# Antibody recognition of an Asp23/Gls24 family envelope stress response protein from *Nocardiopsis*

The target was the Asp23/Gls24 family envelope stress response protein from *Nocardiopsis*, possibly a single domain of it, and the binder was an antibody Fv.

Target sequence: MTGLGHAVARDPGGRTDIPPRVVERVAVQALREVPEAGPARSRVVRAWMSGDNVRLRLRITVRYRRSVTGVADRVRSHVRERVEWATGGRVHHVDIEIAELVR

Starting binder, VH and VL: VH: QVQLQQSGAELVKPGASVKLSCKASGYTFTRFYMNWVRQRPEQGLEWIGWIRPKSGKTQYNEKFKGKATLTTDTSSSTAYMQLSRLTSEDSAVYFCARHRGLSLLDYWGQGTLVTVSA VL: DIVMTQSPATLSVTPGDRVSLSCRASQSEVLFFHWYQQKSHESPRLLIKYANGLGSGIPSRFSGSGSGSDFTLSINSVEPEDVGVYYCQNLDWSGDTFGAGTKLELK

Predicted complex (target, then binder):
Amino acid sequence: MTGLGHAVARDPGGRTDIPPRVVERVAVQALREVPEAGPARSRVVRAWMSGDNVRLRLRITVRYRRSVTGVADRVRSHVRERVEWATGGRVHHVDIEIAELVR
Amino acid sequence: QVQLQQSGAELVKPGASVKLSCKASGYTFTRFYMNWVRQRPEQGLEWIGWIRPKSGKTQYNEKFKGKATLTTDTSSSTAYMQLSRLTSEDSAVYFCARHRGLSLLDYWGQGTLVTVSA
Amino acid sequence: DIVMTQSPATLSVTPGDRVSLSCRASQSEVLFFHWYQQKSHESPRLLIKYANGLGSGIPSRFSGSGSGSDFTLSINSVEPEDVGVYYCQNLDWSGDTFGAGTKLELK
């Protein structure tokens, strides 16, 4: 046993004071980094924050002739990683809507 | 109360390696990234890299790849930076700083002076 | 690589002065922009977060403004304890860049 008990005090500054709009900007940037995916024309991202938990909804495009499921999975994984880095919290849901297939 | 306690000053010869430590307390070590920043005499701040203690994932400033190696020991809540093949250009104060969301370095260690001298 | 350009390099002031420090990024939009203060023989401390938010425990005489690539730190009435170096920062996942600093000193 390394000496830590089972009850841990809450981290100072662990609760986010990060505006949801800044979280949304992180999500959009992360989306643009995923090959064969892109932002939809409007309402690209919405973030909801409750304590340390983040929920995201993204509206994306997928390159024509690519696996929509595969691209969406890469978007979900990458966006989660970037947003958890940014917030220090947990992303419970990343809801993805495929708005358009693009050439 | 968040504290980052860094190891003491180092005097080393050119070509040697040194391993600096940063012991964290007052927060859950694995929930935050640890960053390292160099400040050479009369110069500004240079970001070296960060490490995520939970996974061991790292990102380095290209300038420091091959020079710096970041590790952690989560059981002791301690981050480490090894600097290798030291030259006089590596003489500096080295800070650790906790990353709290969206690129904030909200708590900083006191710094460790490294002096590389023949 | 993004370059953060701070001006002026040194600013000499009298207590009570209103001052502004400038930081310009080499890219058209900086998403995560912060200001740090470093007093002599101390570690840096967070001053302004997200361009315009006060850091914890920072006096209200400090304020930040700007967006895109141009940012300003303002002190509406300088006090003697404000002497030090002020750094701007752009940070993202792939890396972090500080400006060269603006030294604030008393006349």

Residues are numbered sequentially along each chain. Structures and outcomes alike were computed, not measured: each effect came from comparing the interface scores that a structure prediction model gave to two designs.

## The tip of CDR-H3 and its light-chain neighbours

The first mutant combined H99F and G101A in the CDR-H3 loop of VH. The starting design had no reliably predicted pose, so the contacts of His99 and Gly101 could not be stated. The mutant was inferior by the score, and the starting design remained the current lead. Phe99 and Ala101 had no reliable placement either, so the contacts offer no explanation.

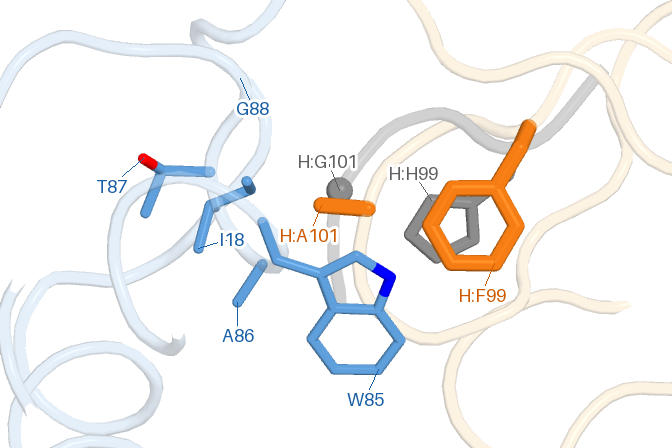
Close-up of VH H99F and G101A, with old side chains in gray, new ones in orange and the target's Ile18, Trp85, Ala86, Thr87 and Gly88 in blue. The close-ups each come from a single predicted structure, whose polar contacts are dashed; some don't hold up in repeat predictions, and the text doesn't count them.

The next mutant paired VH G101Q with F32W in CDR-L1 of VL. Neither original residue had a dependable contact. The pair came out far ahead in the prediction, and both mutations were carried into the current lead. VH Gln101 now lay against the target's Thr16, Ile18 and Thr87, while VL Trp32 rested on its Val26. Glutamine probably helped by offering a side chain long enough to reach the target, which glycine lacks, but the pair does not show how much each mutation contributed.

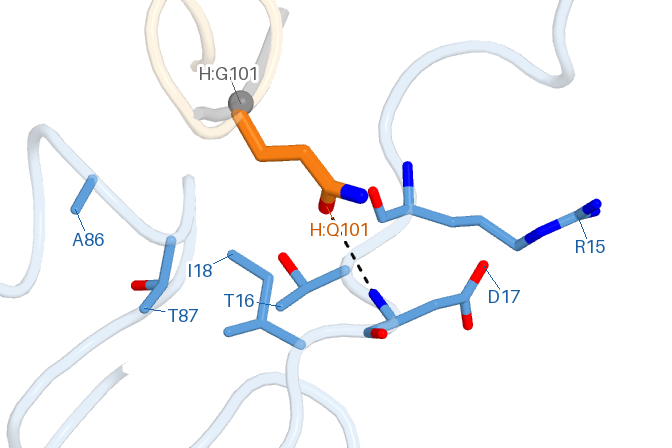
Close-up of VH G101Q, with the old binder laid onto the new pose and the target's Arg15, Thr16, Asp17, Ile18, Ala86 and Thr87 drawn.

VH L102N was then combined with VL W93P, in CDR-L3. VH Leu102 had packed on the target's Ile18, Val22 and Ala86, with a backbone-to-backbone hydrogen bond to Ala86. VL Trp93 had packed on Val26 and Gln29, and its backbone had bonded to Arg82. This mutant scored below the current lead, which was retained. Asn102 kept only the backbone bond; Pro93 kept its bond to Arg82 and its contact with Gln29, but not Val26. The pose shifted, and VH His99 lost a hydrogen bond to the backbone of Trp85. Proline's smaller, non-aromatic side chain may have covered the target less well, though the two mutations were not separated.

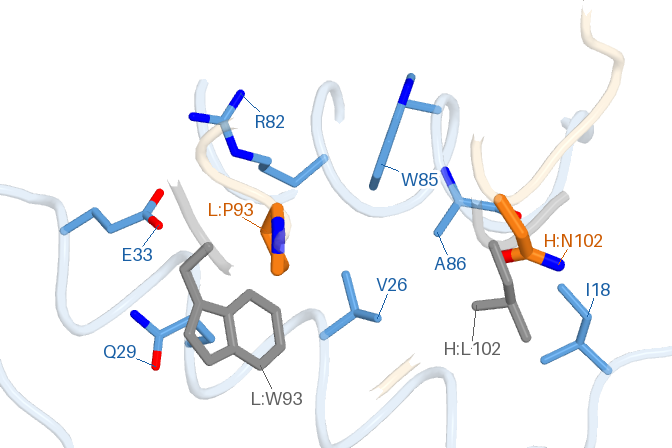
Close-up of VL W93P and VH L102N, with the target's Ile18, Val26, Gln29, Glu33, Arg82, Trp85 and Ala86 drawn.

## The heavy-chain loops

F32W in CDR-H1 and R52K in CDR-H2 were both in VH. Phe32 had made only slight contact with the target's Gly13, whereas Arg52 had formed salt bridges with Glu81 and Glu84 and packed on Glu84. The double mutant was predicted to be harmless, scoring about level, and was not carried forward. Trp32 lightly met Thr87 and Gly88, and Lys52 had no lasting contact. In a shifted pose, VH Arg31 and Arg98 gained hydrogen bonds to the backbones of Gly88 and Pro12, and VL Leu31 packed on Arg25, while the His99 bond was lost. The new contacts may have offset the lost salt bridges.

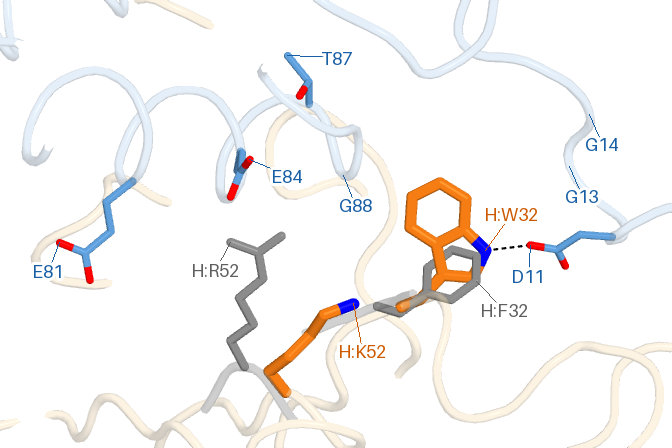
Close-up of VH F32W and R52K, with the target's Asp11, Gly13, Gly14, Glu81, Glu84, Thr87 and Gly88 drawn.

L102G tested VH position 102 alone, again replacing the leucine that packed on the target's Ile18, Val22 and Ala86. Predicted affinity was essentially unchanged, and the current lead stood. Glycine gave up the side-chain packing, and its backbone bonded to that of Trp85 instead of Ala86. VH His99 lost its contacts with Trp85, but Arg98 bonded to the backbone of Pro12, Arg100 formed a salt bridge with Asp52, and VL Trp32 reached Ile18. These gains plausibly compensated, so losing the leucine's packing does not by itself account for the poorer L102N pair.

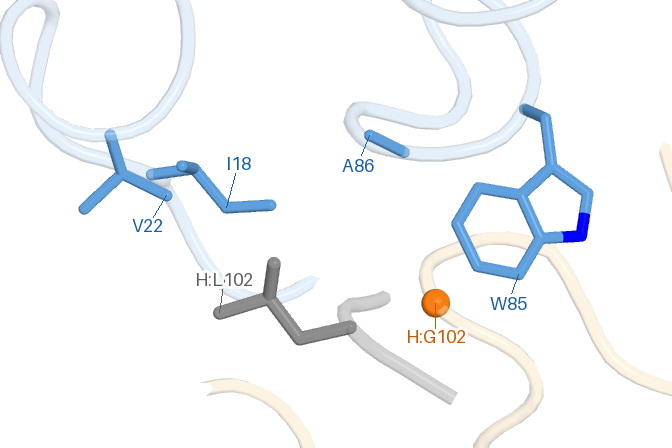
Close-up of VH L102G, with the target's Ile18, Val22, Trp85 and Ala86 drawn.

## The light-chain face

Two VL tryptophans changed together in W32V and W93F. Trp32 had packed on the target's Val26; Trp93 had packed on Val26 and Gln29, with a backbone bond to Arg82. The mutant was superior by the score, and both mutations entered the current lead. Val32 made only slight contact with Val22, but Phe93 packed on Val26, Gln29, Ala30, Glu33, Arg82 and Trp85. The smaller aromatic ring may have fitted this surface better, although W32V could also have contributed. Elsewhere in the shifted pose, VH Thr28, Gln59 and Arg98 gained hydrogen bonds to Asp11, Trp85 and the backbone of Pro12, while Arg31 lost a salt bridge with Asp52, and Tyr33 and Trp50 lost packing on Trp85.

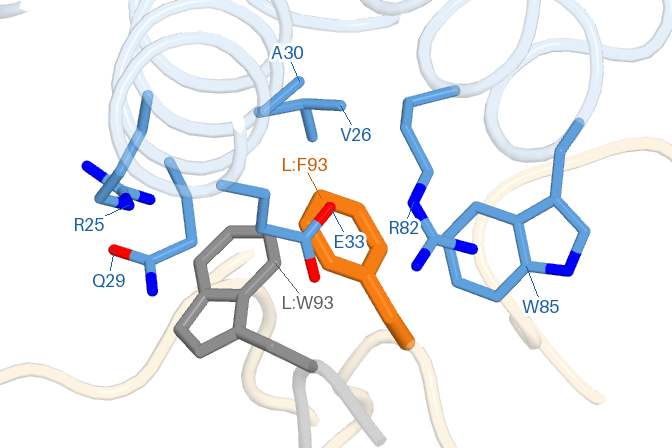
Close-up of VL W93F, with the target's Arg25, Val26, Gln29, Ala30, Glu33, Arg82 and Trp85 drawn.

VL V30N and Y50D followed, in CDR-L1 and CDR-L2. The backbone of Val30 had bonded to the target's Arg25, and Tyr50 had packed on Ile18 and Pro19. Together the mutations were predicted to be harmful, and neither was kept. Asn30 preserved the backbone bond, but Asp50 made only a slight contact with Arg15. VH Thr28 also lost its bonds to Asp11, despite new VH contacts with Trp85 and Glu84. A short, charged aspartate is probably a poor substitute for an aromatic ring beside isoleucine and proline.

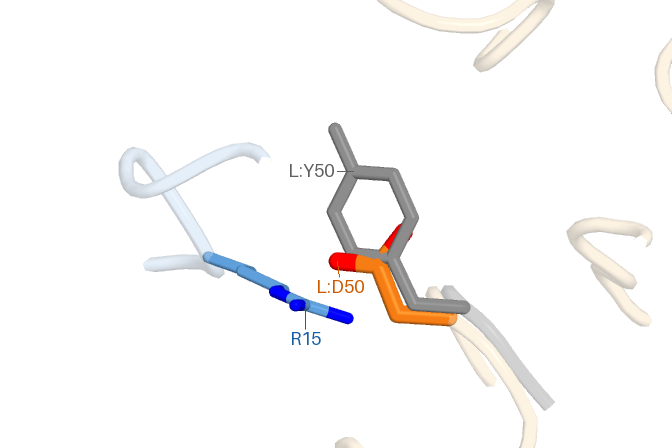
Close-up of VL Y50D, with the old binder laid onto the new pose and the target's Arg15 drawn.

## CDR-H2, CDR-L1 and CDR-L3

VH Q59T altered a CDR-H2 residue that had hydrogen-bonded to the target's Trp85. The prediction showed no real difference, and the current lead was unchanged. Thr59 retained the bond and also packed on Trp85. Both side chains are polar, which may explain why the exchange was tolerated.

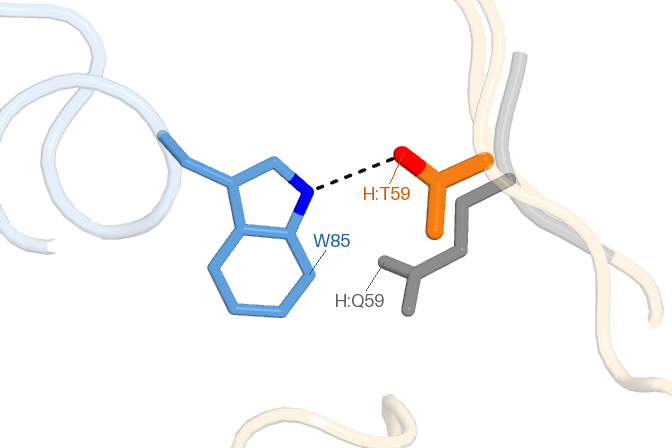
Close-up of VH Q59T, with the target's Trp85 drawn.

In VL, V30L was joined by F93Y. Val30 had offered its backbone bond to the target's Arg25, and Phe93 its broad packing from Val26 to Trp85. The mutant fell far behind in the prediction and was set aside. Leu30 packed on Val26 but lost the backbone bond. Tyr93 bonded to the backbone of Arg25 and kept only Val26 and Gln29 from its former packing. Tyrosine's added hydroxyl may have been unwelcome where phenylalanine had packed, but V30L may share the blame.

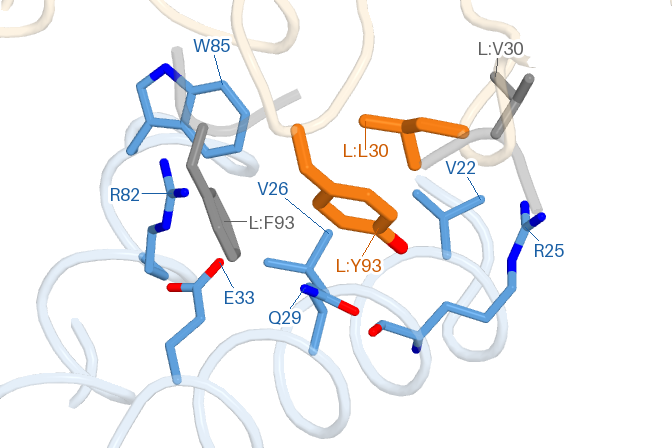
Close-up of VL F93Y and V30L, with the target's Val22, Arg25, Val26, Gln29, Glu33, Arg82 and Trp85 drawn.

VH Q101T was combined with VL F93L. Gln101 had packed on the target's Thr16, Ile18 and Thr87 and hydrogen-bonded to the backbone of Thr87; Phe93 still had its broad contact surface. Predicted affinity was much lower, and the current lead remained in place. Thr101 touched only Ala86 and Thr87. Leu93 held Gln29, Ala30, Arg82 and Trp85, with a backbone bond to Arg82, but lost Val26 and Glu33. A shorter side chain at 101 and the missing aromatic ring at 93 are both plausible causes, and the pair cannot rank them.

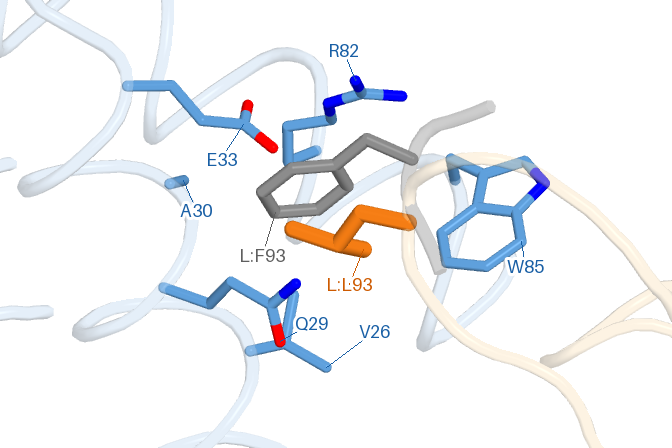
Close-up of VL F93L, with the target's Val26, Gln29, Ala30, Glu33, Arg82 and Trp85 drawn.

## CDR-H1 and the base of CDR-H3

VH Y33D replaced a CDR-H1 tyrosine that had packed on the target's Gly88. It scored neither clearly above nor below the current lead, which was kept. Asp33 had no lasting contact, and nearby Thr28 and Phe32 lost contacts with Asp11 and Gly14. The listed contacts do not explain why these losses cost so little.

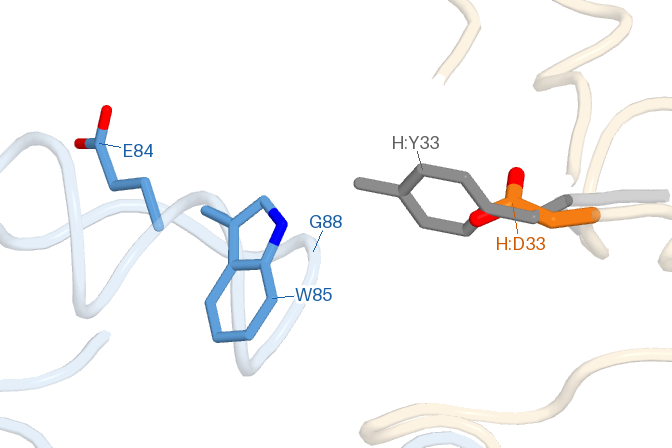
Close-up of VH Y33D, with the target's Glu84, Trp85 and Gly88 drawn.

VH L104V changed a CDR-H3 residue with no steady contact with the target. The mutant came out ahead in the prediction, and L104V joined the current lead. Val104 did not touch the target either. VH Arg100 gained packing on Gly14, while VH Gln59 and VL Glu29 and Val30 lost contacts. Those changes do not account for the gain; an indirect effect on the loop is possible.

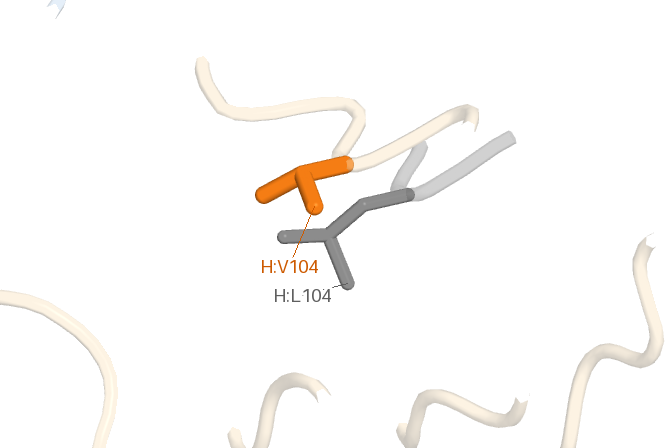
Close-up of VH L104V, where no target residue is close enough to be drawn.

VH R100K was paired with VL L31I. Arg100 had hydrogen-bonded to the backbone of the target's Gly13, packed on Gly14 and formed a salt bridge with Asp52. Leu31 had packed on Arg25 and Val26, with a backbone bond to Arg25. The mutant scored below the current lead and was not adopted. Lys100 kept the packing and the salt bridge but lost the bond to Gly13, whereas Ile31 kept all its contacts and added Gln29. The missing bond is the likelier cause, though L31I was not tested alone.

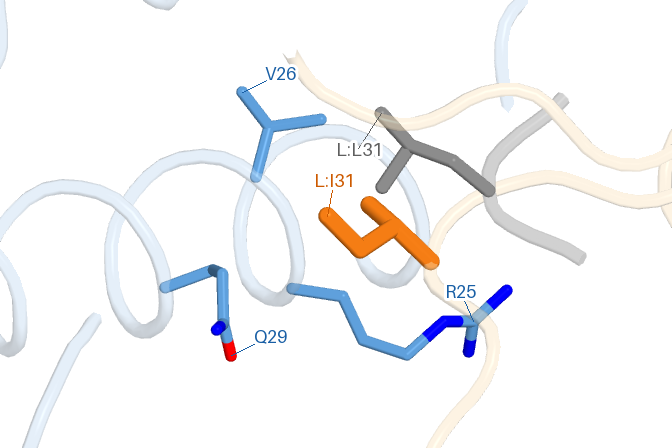
Close-up of VL L31I, with the target's Arg25, Val26 and Gln29 drawn.

VH G26P and Y27F lay at the start of CDR-H1. Gly26 had grazed the target's Pro12, and Tyr27 had packed on it. The pair proved neutral in the prediction, leaving the current lead as it was. Pro26 had no steady contact, and Phe27 only brushed Asp11. These contacts at the edge of the interface probably contributed little.

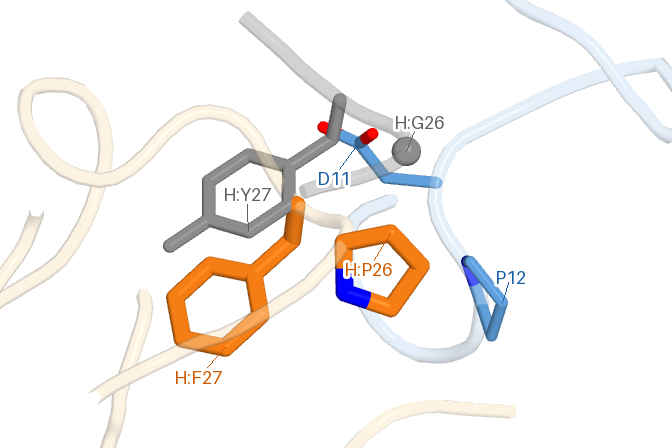
Close-up of VH Y27F and G26P, with the target's Asp11 and Pro12 drawn.

VH L102V was tested with VL D96S. Leu102 had packed on the target's Ile18, Trp85 and Ala86, while Asp96 had no steady contact. The mutant was superior by the score, and both mutations were carried forward. Val102 packed on Ile18 and Ala86 and formed a backbone-to-backbone bond with Ala86; Ser96 remained without contact. VH Tyr33 and Arg52 engaged Gly88, and Gln59 bonded to Trp85, although Arg100 lost its packing on Gly14. Valine may suit this nonpolar spot by being compact, but D96S could have contributed indirectly.

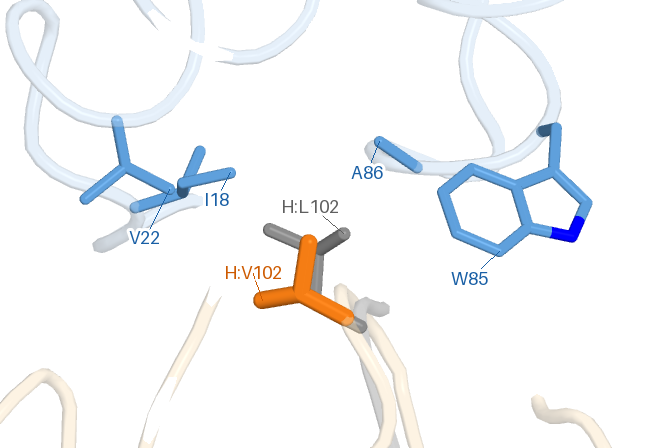
Close-up of VH L102V, with the target's Ile18, Val22, Trp85 and Ala86 drawn.

VH Y33K and VL V30T formed another pair. Tyr33 had packed on the target's Gly88, and Val30 had made slight contact with Arg25. The mutations were predicted to be harmless but brought no gain, so the current lead was retained. Lys33 hydrogen-bonded to the backbone of Trp85, and the backbone of Thr30 bonded to Arg25. VH Arg100 also gained a salt bridge with Asp17, while Thr28 lost its bonds to Asp11. Gains and losses may have balanced.

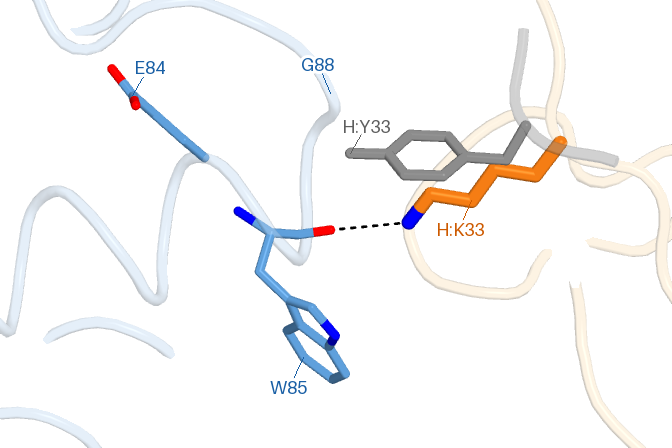
Close-up of VH Y33K, with the target's Glu84, Trp85 and Gly88 drawn.

## The complete interface and what the target wants

The best design overall was the lead formed by L102V and D96S. It carried VH G101Q, L102V and L104V, and VL F32V, W93F and D96S, and scored far above the starting design.

Final binder, VH and VL: VH: QVQLQQSGAELVKPGASVKLSCKASGYTFTRFYMNWVRQRPEQGLEWIGWIRPKSGKTQYNEKFKGKATLTTDTSSSTAYMQLSRLTSEDSAVYFCARHRQVSVLDYWGQGTLVTVSA VL: DIVMTQSPATLSVTPGDRVSLSCRASQSEVLVFHWYQQKSHESPRLLIKYANGLGSGIPSRFSGSGSGSDFTLSINSVEPEDVGVYYCQNLDFSGSTFGAGTKLELK

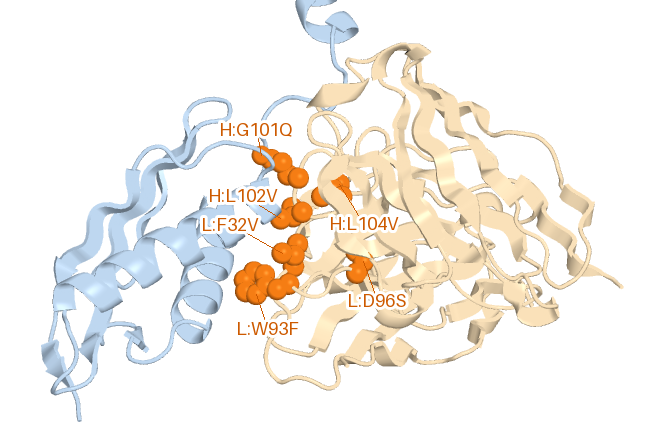
The whole final complex, with the target in pale blue, the binder in pale orange and the side chains that differ from the start as orange spheres.

The predictions favor an aromatic, nonpolar residue at VL 93, where phenylalanine packed on the target's Val26, Gln29, Ala30, Glu33, Arg82 and Trp85. Proline, tyrosine and leucine all appeared in poorer mutants, though always beside a second mutation. At VH 101 they favor a long polar side chain: glutamine reached Thr16, Ile18 and Thr87, and threonine appeared in a much poorer pair. VH 102 was more forgiving. Glycine was neutral and valine belonged to an improved pair, so a compact residue seems suitable, while asparagine is a doubtful choice.

Charge matters around the target's acidic residues. In the final model VH Arg31, VH Arg100 and VL Lys49 formed salt bridges with Asp11, Asp52 and Asp17. Arginine at VH 100 looks preferable to lysine, with the caveat that lysine was tested only in a pair. VL Tyr50 is best kept aromatic beside Ile18 and Pro19, and aspartate there is best avoided, again on paired evidence. VH 33 and 59 tolerated the replacements tried, so they seem less demanding. Finally, L104V improved the prediction without touching the target, a reminder that contacts alone do not identify every useful position.